# Reading a nanobody interface through its mutants: a RelE family toxin

Our target was a bacterial RelE family toxin, the toxin component of a toxin-antitoxin system.

Target sequence: MIQSFGDRETERLSAREPVPSLDPRIARVALRKLRQIDAACRLEDLRIPPGNRLELLRVDRAGQYSIRINDQWRICFKWGDAGPEGVEIVDYH

Starting nanobody, numbered sequentially along the chain: QVQLVESGGGLVQPGGSLRLSCAASGFDFSNYIMYWVRQPPGKGLEWVSGIARESNYIIYADSVEGRFTIIRDNDKKMVYLQMTSLKTEDTAVYYCAKGDDSDNNPELDYEGQGTQVTVSS

Folding the sequences together gives this model.
Amino acid sequence: MIQSFGDRETERLSAREPVPSLDPRIARVALRKLRQIDAACRLEDLRIPPGNRLELLRVDRAGQYSIRINDQWRICFKWGDAGPEGVEIVDYH
Amino acid sequence: QVQLVESGGGLVQPGGSLRLSCAASGFDFSNYIMYWVRQPPGKGLEWVSGIARESNYIIYADSVEGRFTIIRDNDKKMVYLQMTSLKTEDTAVYYCAKGDDSDNNPELDYEGQGTQVTVSS
Repeated sequence: MIQSFGDRETERLSAREPVPSLDPRIARVALRKLRQIDAACRLEDLRIPPGNRLELLRVDRAGQYSIRINDQWRICFKWGDAGPEGVEIVDYH
Repeated sequence: QVQLVESGGGLVQPGGSLRLSCAASGFDFSNYIMYWVRQPPGKGLEWVSGIARESNYIIYADSVEGRFTIIRDNDKKMVYLQMTSLKTEDTAVYYCAKGDDSDNNPELDYEGQGTQVTVSS
């Protein structure tokens, strides 16, 4: 279960509120992925589907993981003791 | 040695049903995520479904959601794919695959010969 969000736009999208700054297609995929993160029992569950490309991040976001929305967008988070924390949709240009 | 043996494929009419089986051996089956993947004629592999170790987390590809059901039996080391409302687009060789548990590169790791599913009128 998601414990916290890294920004207000991700929090609003997770609550099914409009986020005008996001392409609706990106928002739909992101919401589906947020529900997957919220439902995951273990970090490894997020390797399903394998297209998530679950990855431990380095340098600027060391200690965080990401799953892929598409070639440009990812969802980043920490996996804390009580579950995912600081969940944030990120533009990875 | 990891072995995955798929069975249950066949020829079926559109709208029909099939149940695929995958018998696993040579690894600690209950500690791995398991997948079904398929290869349509002349195309690359497509991921179909995945199931967590205790069946408590299951995801389907959009194209099969609502029609296919993945099931695992850890005691028997079996994975199944119950397919209903089959379409000609479901024609493919189906493989089960063992999930990668060890690195940041989640490549699909299939070992078997697969089982042919042909949906044709």

Every structure here was computed, and the effect of each mutation was inferred from those predictions rather than measured.

## 1. A52S/N104D

What happened to predicted binding with A52S/N104D was that it fell sharply. The binder's A52 had only brushed target D45 and I48, and its N104 had grazed target R47. The mutant could not be placed reliably on the toxin, and such faint contacts did not explain why. We stayed with the starting design.

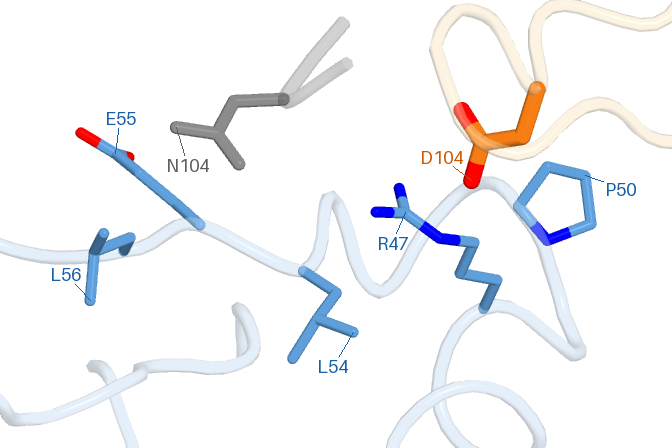
N104D laid onto the earlier design's pose near target R47, L54, E55 and L56, with the old side chain gray, the new one orange and target residues blue. The close-ups each come from a single predicted structure, whose polar contacts are dashed; the text goes by what most predictions agree on, which may be fewer bonds.

## 2. A52G/R53K

The next mutant, A52G/R53K, was classified as strongly reducing predicted affinity. Binder R53 had formed a salt bridge with target E44 while lying against target R42, despite their shared positive charge. Lysine kept the charge but lacked arginine's broad, flat tip, and glycine may have loosened the loop. With no trustworthy model of the complex, we could not tell which mattered, and neither was kept.

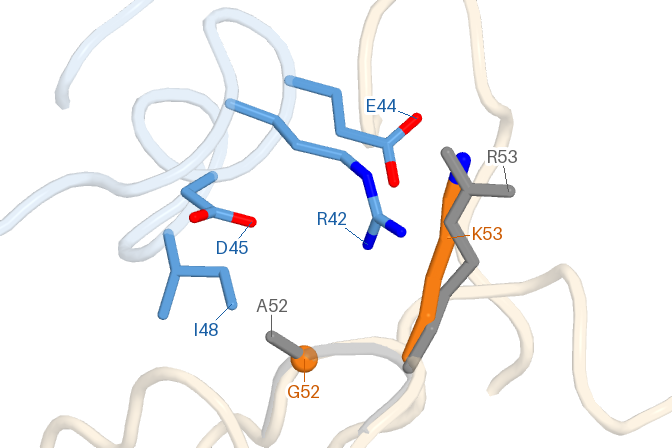
R53K and A52G laid onto the earlier pose, with target R42, E44, D45 and I48.

## 3. I33K/R53Y

We compared I33K/R53Y with the best design so far, and its predicted binding was judged far worse. Binder I33 had rested against target E44 and I48. Lysine may have put a charge where a nonpolar side chain fitted, while tyrosine could not reproduce binder R53's salt bridge. No dependable binding arrangement emerged to check either idea, and the starting design stood.

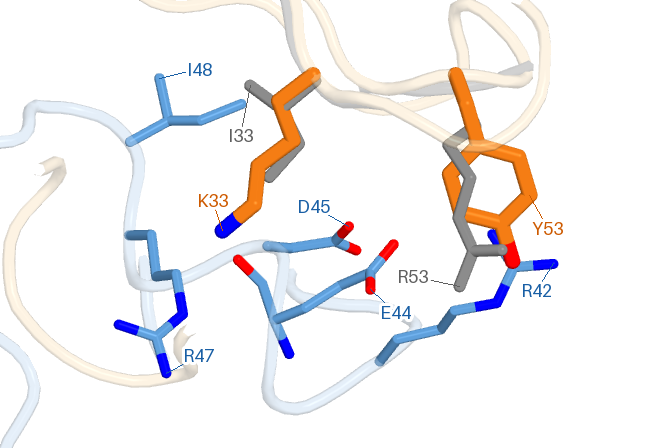
I33K and R53Y on the earlier pose, beside target R42, E44 and I48.

## 4. Y57F/I58A

Against the best design so far, Y57F/I58A was predicted to lose heavily on binding. Binder Y57 had covered target A39, A40, D45 and I48 and hydrogen-bonded to the backbone of Q36. Binder I58 had no lasting target contact, although it may have supported the nanobody's own structure. The mutant's placement was uncertain, and we set the pair aside without separating their effects.

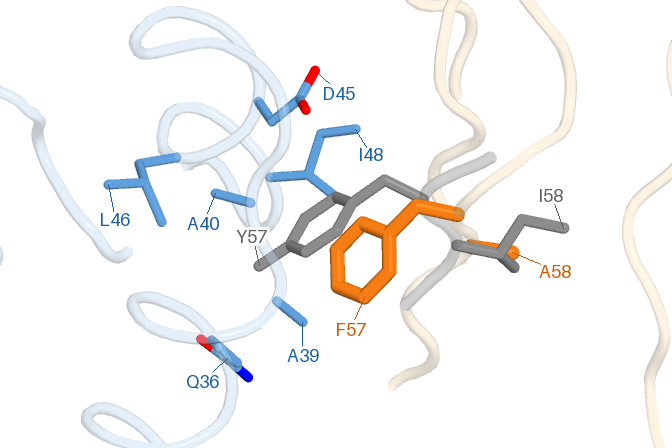
Y57F and I58A on the earlier pose, with target Q36, A39, A40, D45 and I48.

## 5. D103V/P106Y

With D103V/P106Y, predicted binding went up. Binder D103 had scarcely reached target R47, whereas valine settled against target L54, E55, L56 and Y65. A small hydrophobic side chain plausibly suited those leucines and that tyrosine better than an acid did. Meanwhile, binder Y106 leaned on target R53, which proline had only skimmed.

Elsewhere, binder Y35 gained contact with target I48, and the backbones of binder D100 and D101 formed hydrogen bonds to target R47. Neither mutation could claim the credit alone, and both were carried forward.

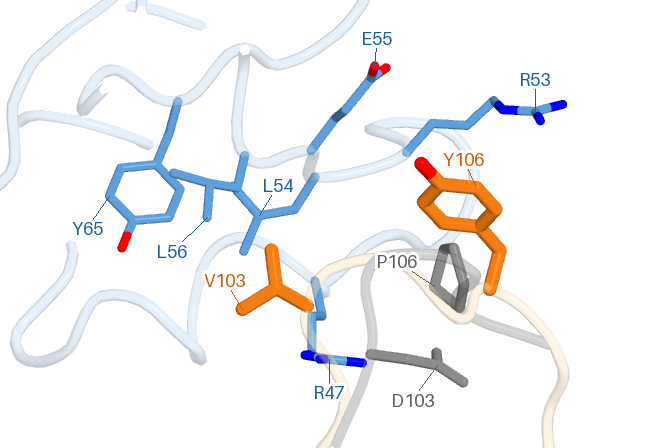
D103V and P106Y, with the old binder laid onto the new pose, near target R53, L54, E55, L56 and Y65.

## 6. E54T/Y57S

The prediction put E54T/Y57S in the strongly affinity-reducing class. Threonine removed the charge behind binder E54's salt bridge to target R42, and serine removed the ring that had covered target A39, A40, D45 and I48. Either loss could have been costly, but the modelled complex was too uncertain to inspect. We stayed with mutant 5.

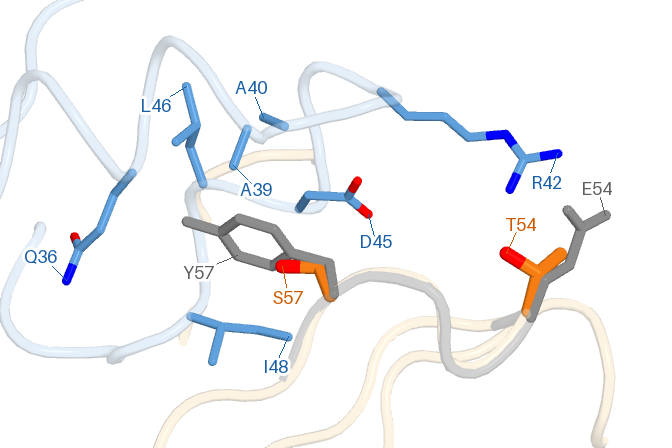
Y57S and E54T on the earlier pose, facing target Q36, A39, A40, R42 and I48.

## 7. G50R/N104Y

When G50R/N104Y was weighed against the best design so far, its computed binding came out far worse. Binder G50 had sat just within reach of target I48, perhaps with no room for arginine. Binder N104 by now touched target E55 and hydrogen-bonded to the backbone of L56, a fit that bulky tyrosine might have spoiled. The mutant found no convincing position on the toxin and was dropped.

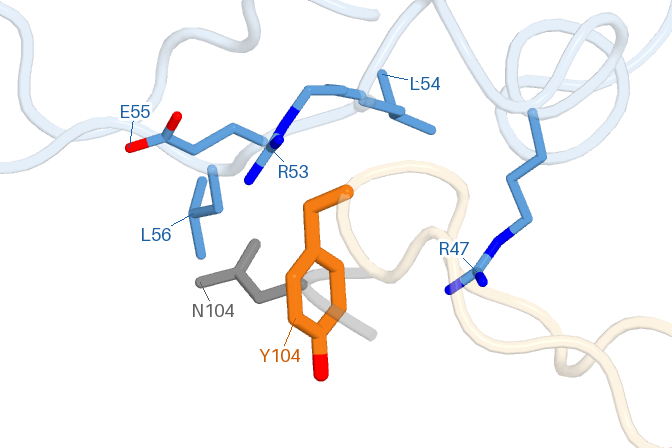
N104Y on the earlier pose, near target L54, E55 and L56.

## 8. G50P/I51V

G50P/I51V was expected to lose to the best design so far by a wide margin. Both original binder residues had made only glancing contact with target I48, and no reliable complex was obtained, so contacts told us little. Proline restricts the backbone and lacks an amide hydrogen, which may have disturbed the nanobody's fold. Neither mutation went forward.

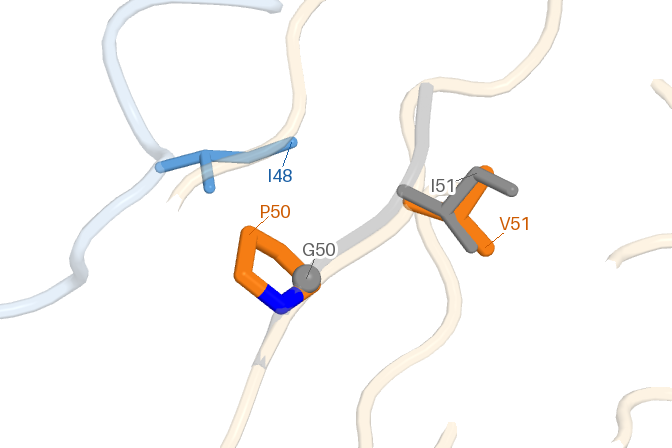
G50P and I51V on the earlier pose, beside target I48.

## 9. G50R/R53V

What G50R/R53V did to predicted binding was to send it steeply down. Arginine again replaced the binder's glycine near target I48, while valine took away binder R53's means of pairing with target E44. Once more the docking was unresolved. Every replacement of binder G50 had fared badly, suggesting a tight spot, though each had come with a second mutation. Mutant 5 held its place.

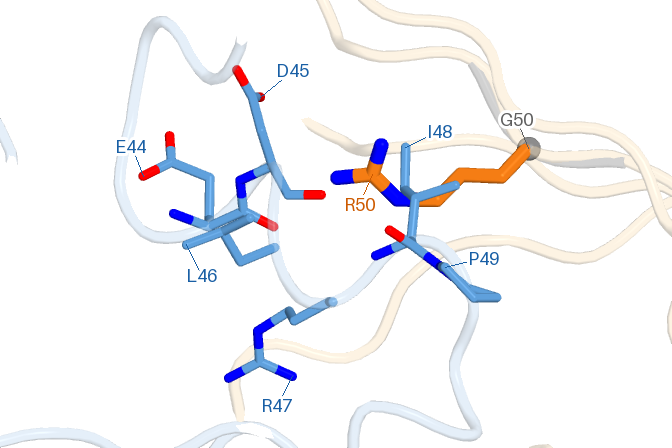
G50R on the earlier pose, with target E44 through P49.

## 10. V103G/N104T

For V103G/N104T, the computed classification was affinity-reducing. Glycine gave up valine's packing against target L54, E55, L56 and Y65, making a backbone hydrogen bond to target R47 instead. Threonine lost asparagine's hold on target E55 and L56, and binder D101 lost its bond to target R47. The new hydrogen bond apparently could not make up for leaving that patch, so we kept V103 and N104.

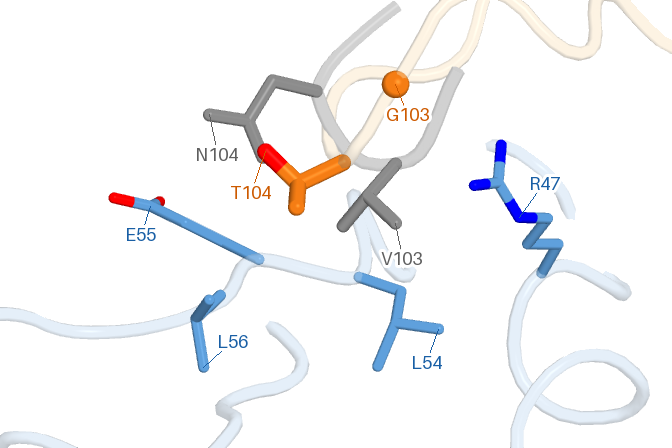
V103G and N104T, with the old binder laid onto the new pose, near target R47, L54, E55 and L56.

## 11. D28T/Y57F

We set D28T/Y57F against the best design so far, and its predicted binding was judged better. Binder position 28 had no consistent target contact before or after. Phenylalanine gave up the hydrogen bond to target Q36 but nestled against Q36, A39, A40, D45 and I48. Binder D101's backbone bond to target R47 also disappeared.

The ring, then, seemed to matter more than its hydroxyl on this partly nonpolar surface. That cast suspicion on I58A in mutant 4, although the surrounding sequence had since changed. We could not assign the gain to either mutation, and carried both forward.

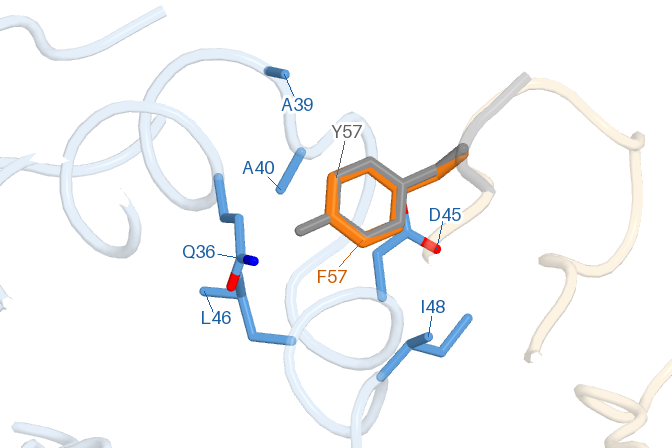
Y57F among target Q36, A39, A40, D45 and I48.

## 12. D100P/N105I

Against the best design so far, D100P/N105I was predicted to win on binding. Both mutations involved target R47. Binder D100 had offered it a backbone hydrogen bond, and proline lay against it instead. Binder N105 had made no persistent contact, whereas I105 hydrogen-bonded to that arginine through its backbone.

Since the new bond did not use the isoleucine side chain, the benefit may have come from the loop's shape, possibly stiffened by proline. The pair joined the design together.

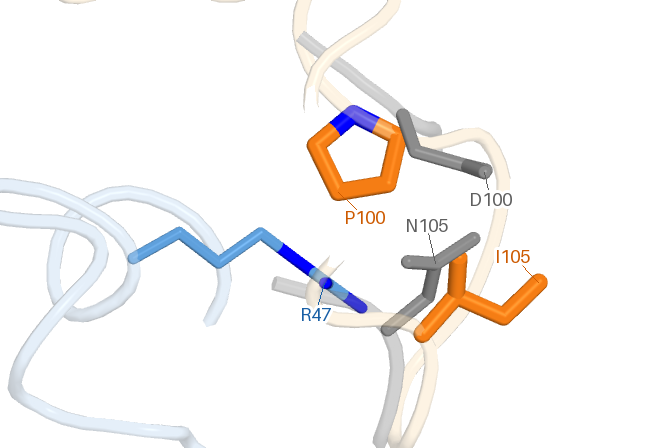
D100P and N105I around target R47.

## 13. Y35W/S102G

With Y35W/S102G, modelled binding dropped a long way. Binder Y35 had hydrogen-bonded to the backbone of target R47 while contacting I48 and P50, and tryptophan was larger and lacked that hydroxyl. Binder S102 had bonded to target R47 through its backbone, which glycine could still do, though perhaps in a floppier loop. No credible complex was available to settle it, and we stayed with mutant 12.

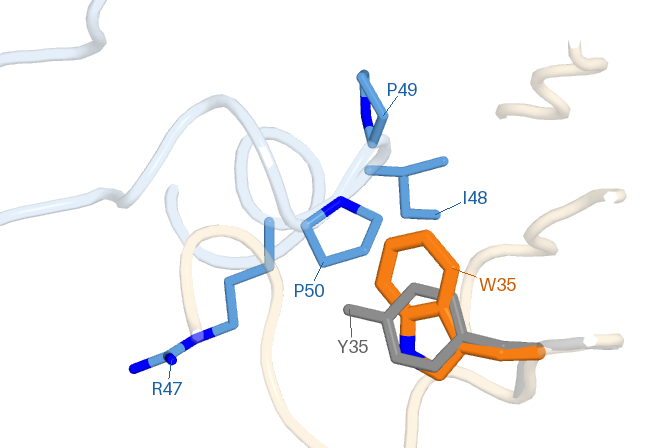
Y35W on the earlier pose, beside target R47, I48, P49 and P50.

## 14. I51M/V103Q

I51M/V103Q was classed as greatly reducing predicted affinity. Methionine merely grazed target I48, as isoleucine had. Glutamine, however, kept none of valine's contacts with target L54, E55, L56 and Y65, and neighbouring binder N104 lost both its packing and its hydrogen bond. A longer, polar side chain seemed a poor match for that patch, although I51M could have contributed. We kept neither.

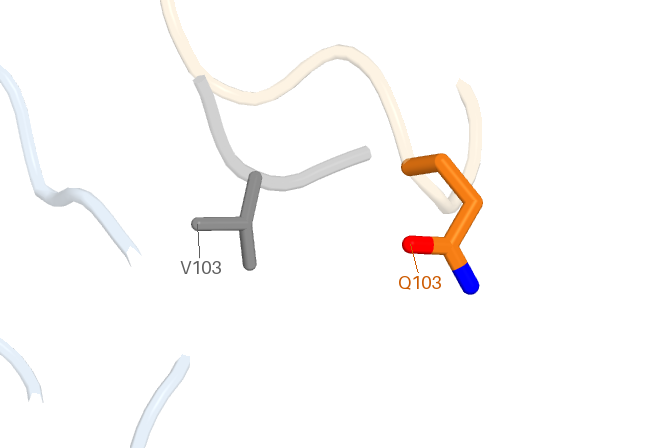
V103Q, with the old binder laid onto the new pose and no target residue close enough to draw.

## 15. P100S/N104D

Compared with the best design so far, P100S/N104D was judged far worse in predicted binding. Serine retained only a trace of proline's contact with target R47. Aspartate formed a salt bridge with target R53, abandoning asparagine's contacts with target E55 and L56, and binder V103 came away from target E55, L56 and Y65.

Binder D101 did regain its backbone bond to target R47, but the new polar contacts apparently could not repay the losses. The pair was discarded.

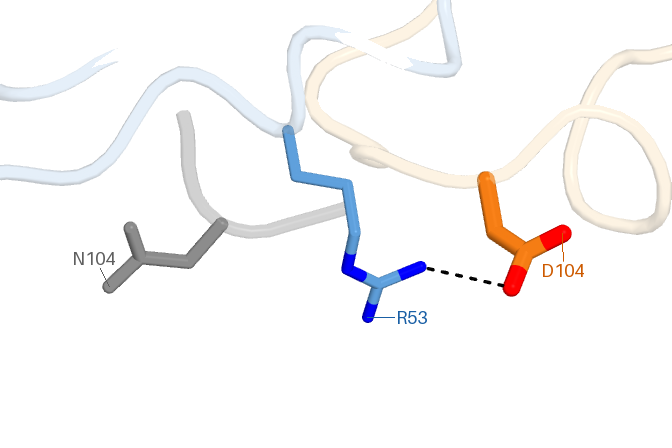
N104D, with the old binder laid onto the new pose, beside target R53.

## 16. N56H/I105D

N56H/I105D likely lost on binding to the best design so far, according to the prediction. Histidine preserved binder N56's contact with target C41 and added packing and a hydrogen bond with target D45. Binder R53 also gained contact with target E44. But aspartate at binder position 105 lost the backbone bond to target R47, which may have outweighed those additions. Mutant 12 remained our reference.

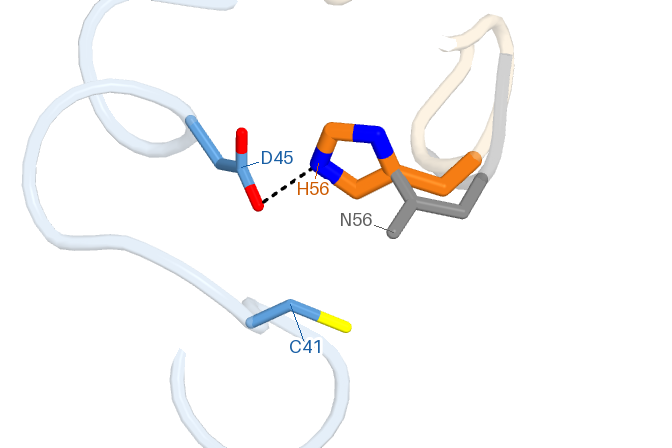
N56H beside target C41 and D45.

## 17. A52G/N104E

What happened with A52G/N104E was that predicted binding went far down. Glycine, like alanine, hardly touched target D45 and I48. Glutamate lost asparagine's contacts with target E55 and L56, only brushing target R47 and R58, perhaps because it was too long or was repelled by E55.

Binder V103 traded its packing against target E55, L56 and Y65 for a backbone bond to target R47, and binder R53 picked up contact with target E44. Neither mutation was retained.

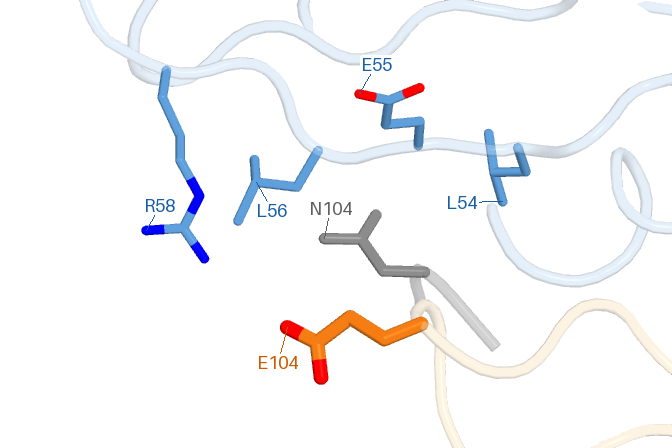
N104E near target L54, E55, L56 and R58.

## 18. Y35M/A52F

The computed verdict on Y35M/A52F was strongly affinity-reducing. Methionine still touched target I48 but lost tyrosine's contact with target P50 and its bond to the R47 backbone. Phenylalanine pressed against target Q36, A39 and D45, and the nanobody shifted, possibly to accommodate the ring.

Binder I33 and R53 gained contacts with target D45, and binder F57 reached target R32. In exchange, I33 left target E44, and binder R53 and E54 both let go of target R42. We did not keep this mutant.

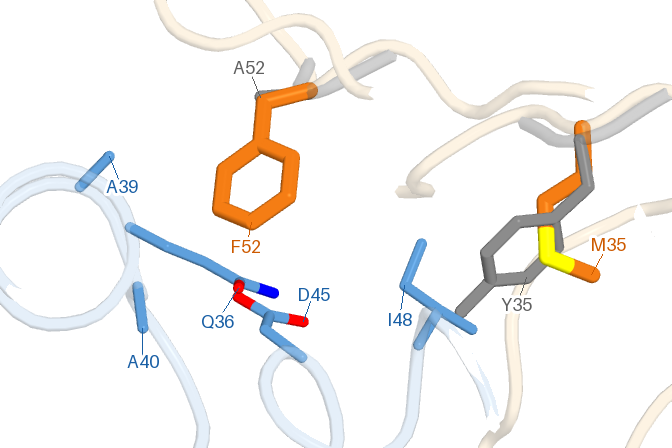
A52F and Y35M, with the old binder laid onto the new pose, near target Q36, A39, D45 and I48.

## 19. E54D/N104D

We assessed E54D/N104D against the best design so far, and its predicted binding was judged worse. The shorter acid at binder position 54 kept the salt bridge to target R42. At position 104, aspartate only skimmed target L54, E55 and L56, and binder V103 lost contact with L56. Aspartate lacks asparagine's side-chain hydrogen-bond donor and brought a negative charge near target E55, making it the likelier cause. Both mutations were left out.

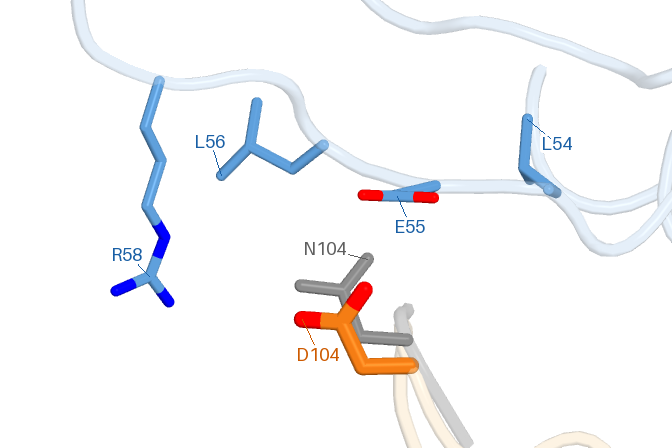
N104D beside target L54, E55, L56 and R58.

## What this target wanted from a binder

The best design overall was mutant 12, carrying D28T/Y57F/D100P/D103V/N105I/P106Y. Its predicted binding was far better than the starting nanobody's, and its interface was modelled with confidence.

Final sequence: QVQLVESGGGLVQPGGSLRLSCAASGFTFSNYIMYWVRQPPGKGLEWVSGIARESNFIIYADSVEGRFTIIRDNDKKMVYLQMTSLKTEDTAVYYCAKGPDSVNIYELDYEGQGTQVTVSS

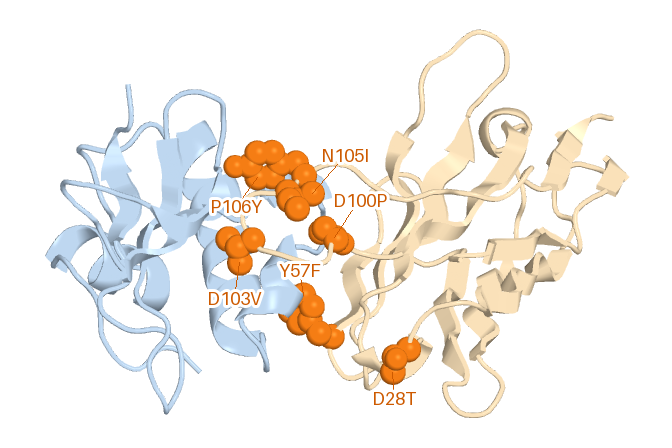
The whole final complex, with the target pale blue, the binder pale orange and side chains that differ from the start as orange spheres.

So what did the predictions favor? Since mutations came in pairs, these lessons remained inferences. Around target I48, P49 and P50, the interface rested on hydrophobic and aromatic binder residues: I33, Y35, W47, I59 and L108, with Y35 also bonding to the target backbone. An aromatic ring at binder position 57 covered target A39 and A40, and an acid at position 54 paired with target R42.

In the binder's long third loop, the predictions favored a compact hydrophobic residue at 103 and a neutral asparagine at 104, together holding target L54 through L56 and Y65. Binder P100 and the backbones of S102 and I105 engaged target R47, while binder Y106 rested on target R53.

The predictions argued against acids at binder position 104, glycine or a polar side chain at 103, and replacing Y35, R53 or the small residues G50 and A52. New salt bridges and hydrogen bonds were not enough when the packing around binder V103 was lost.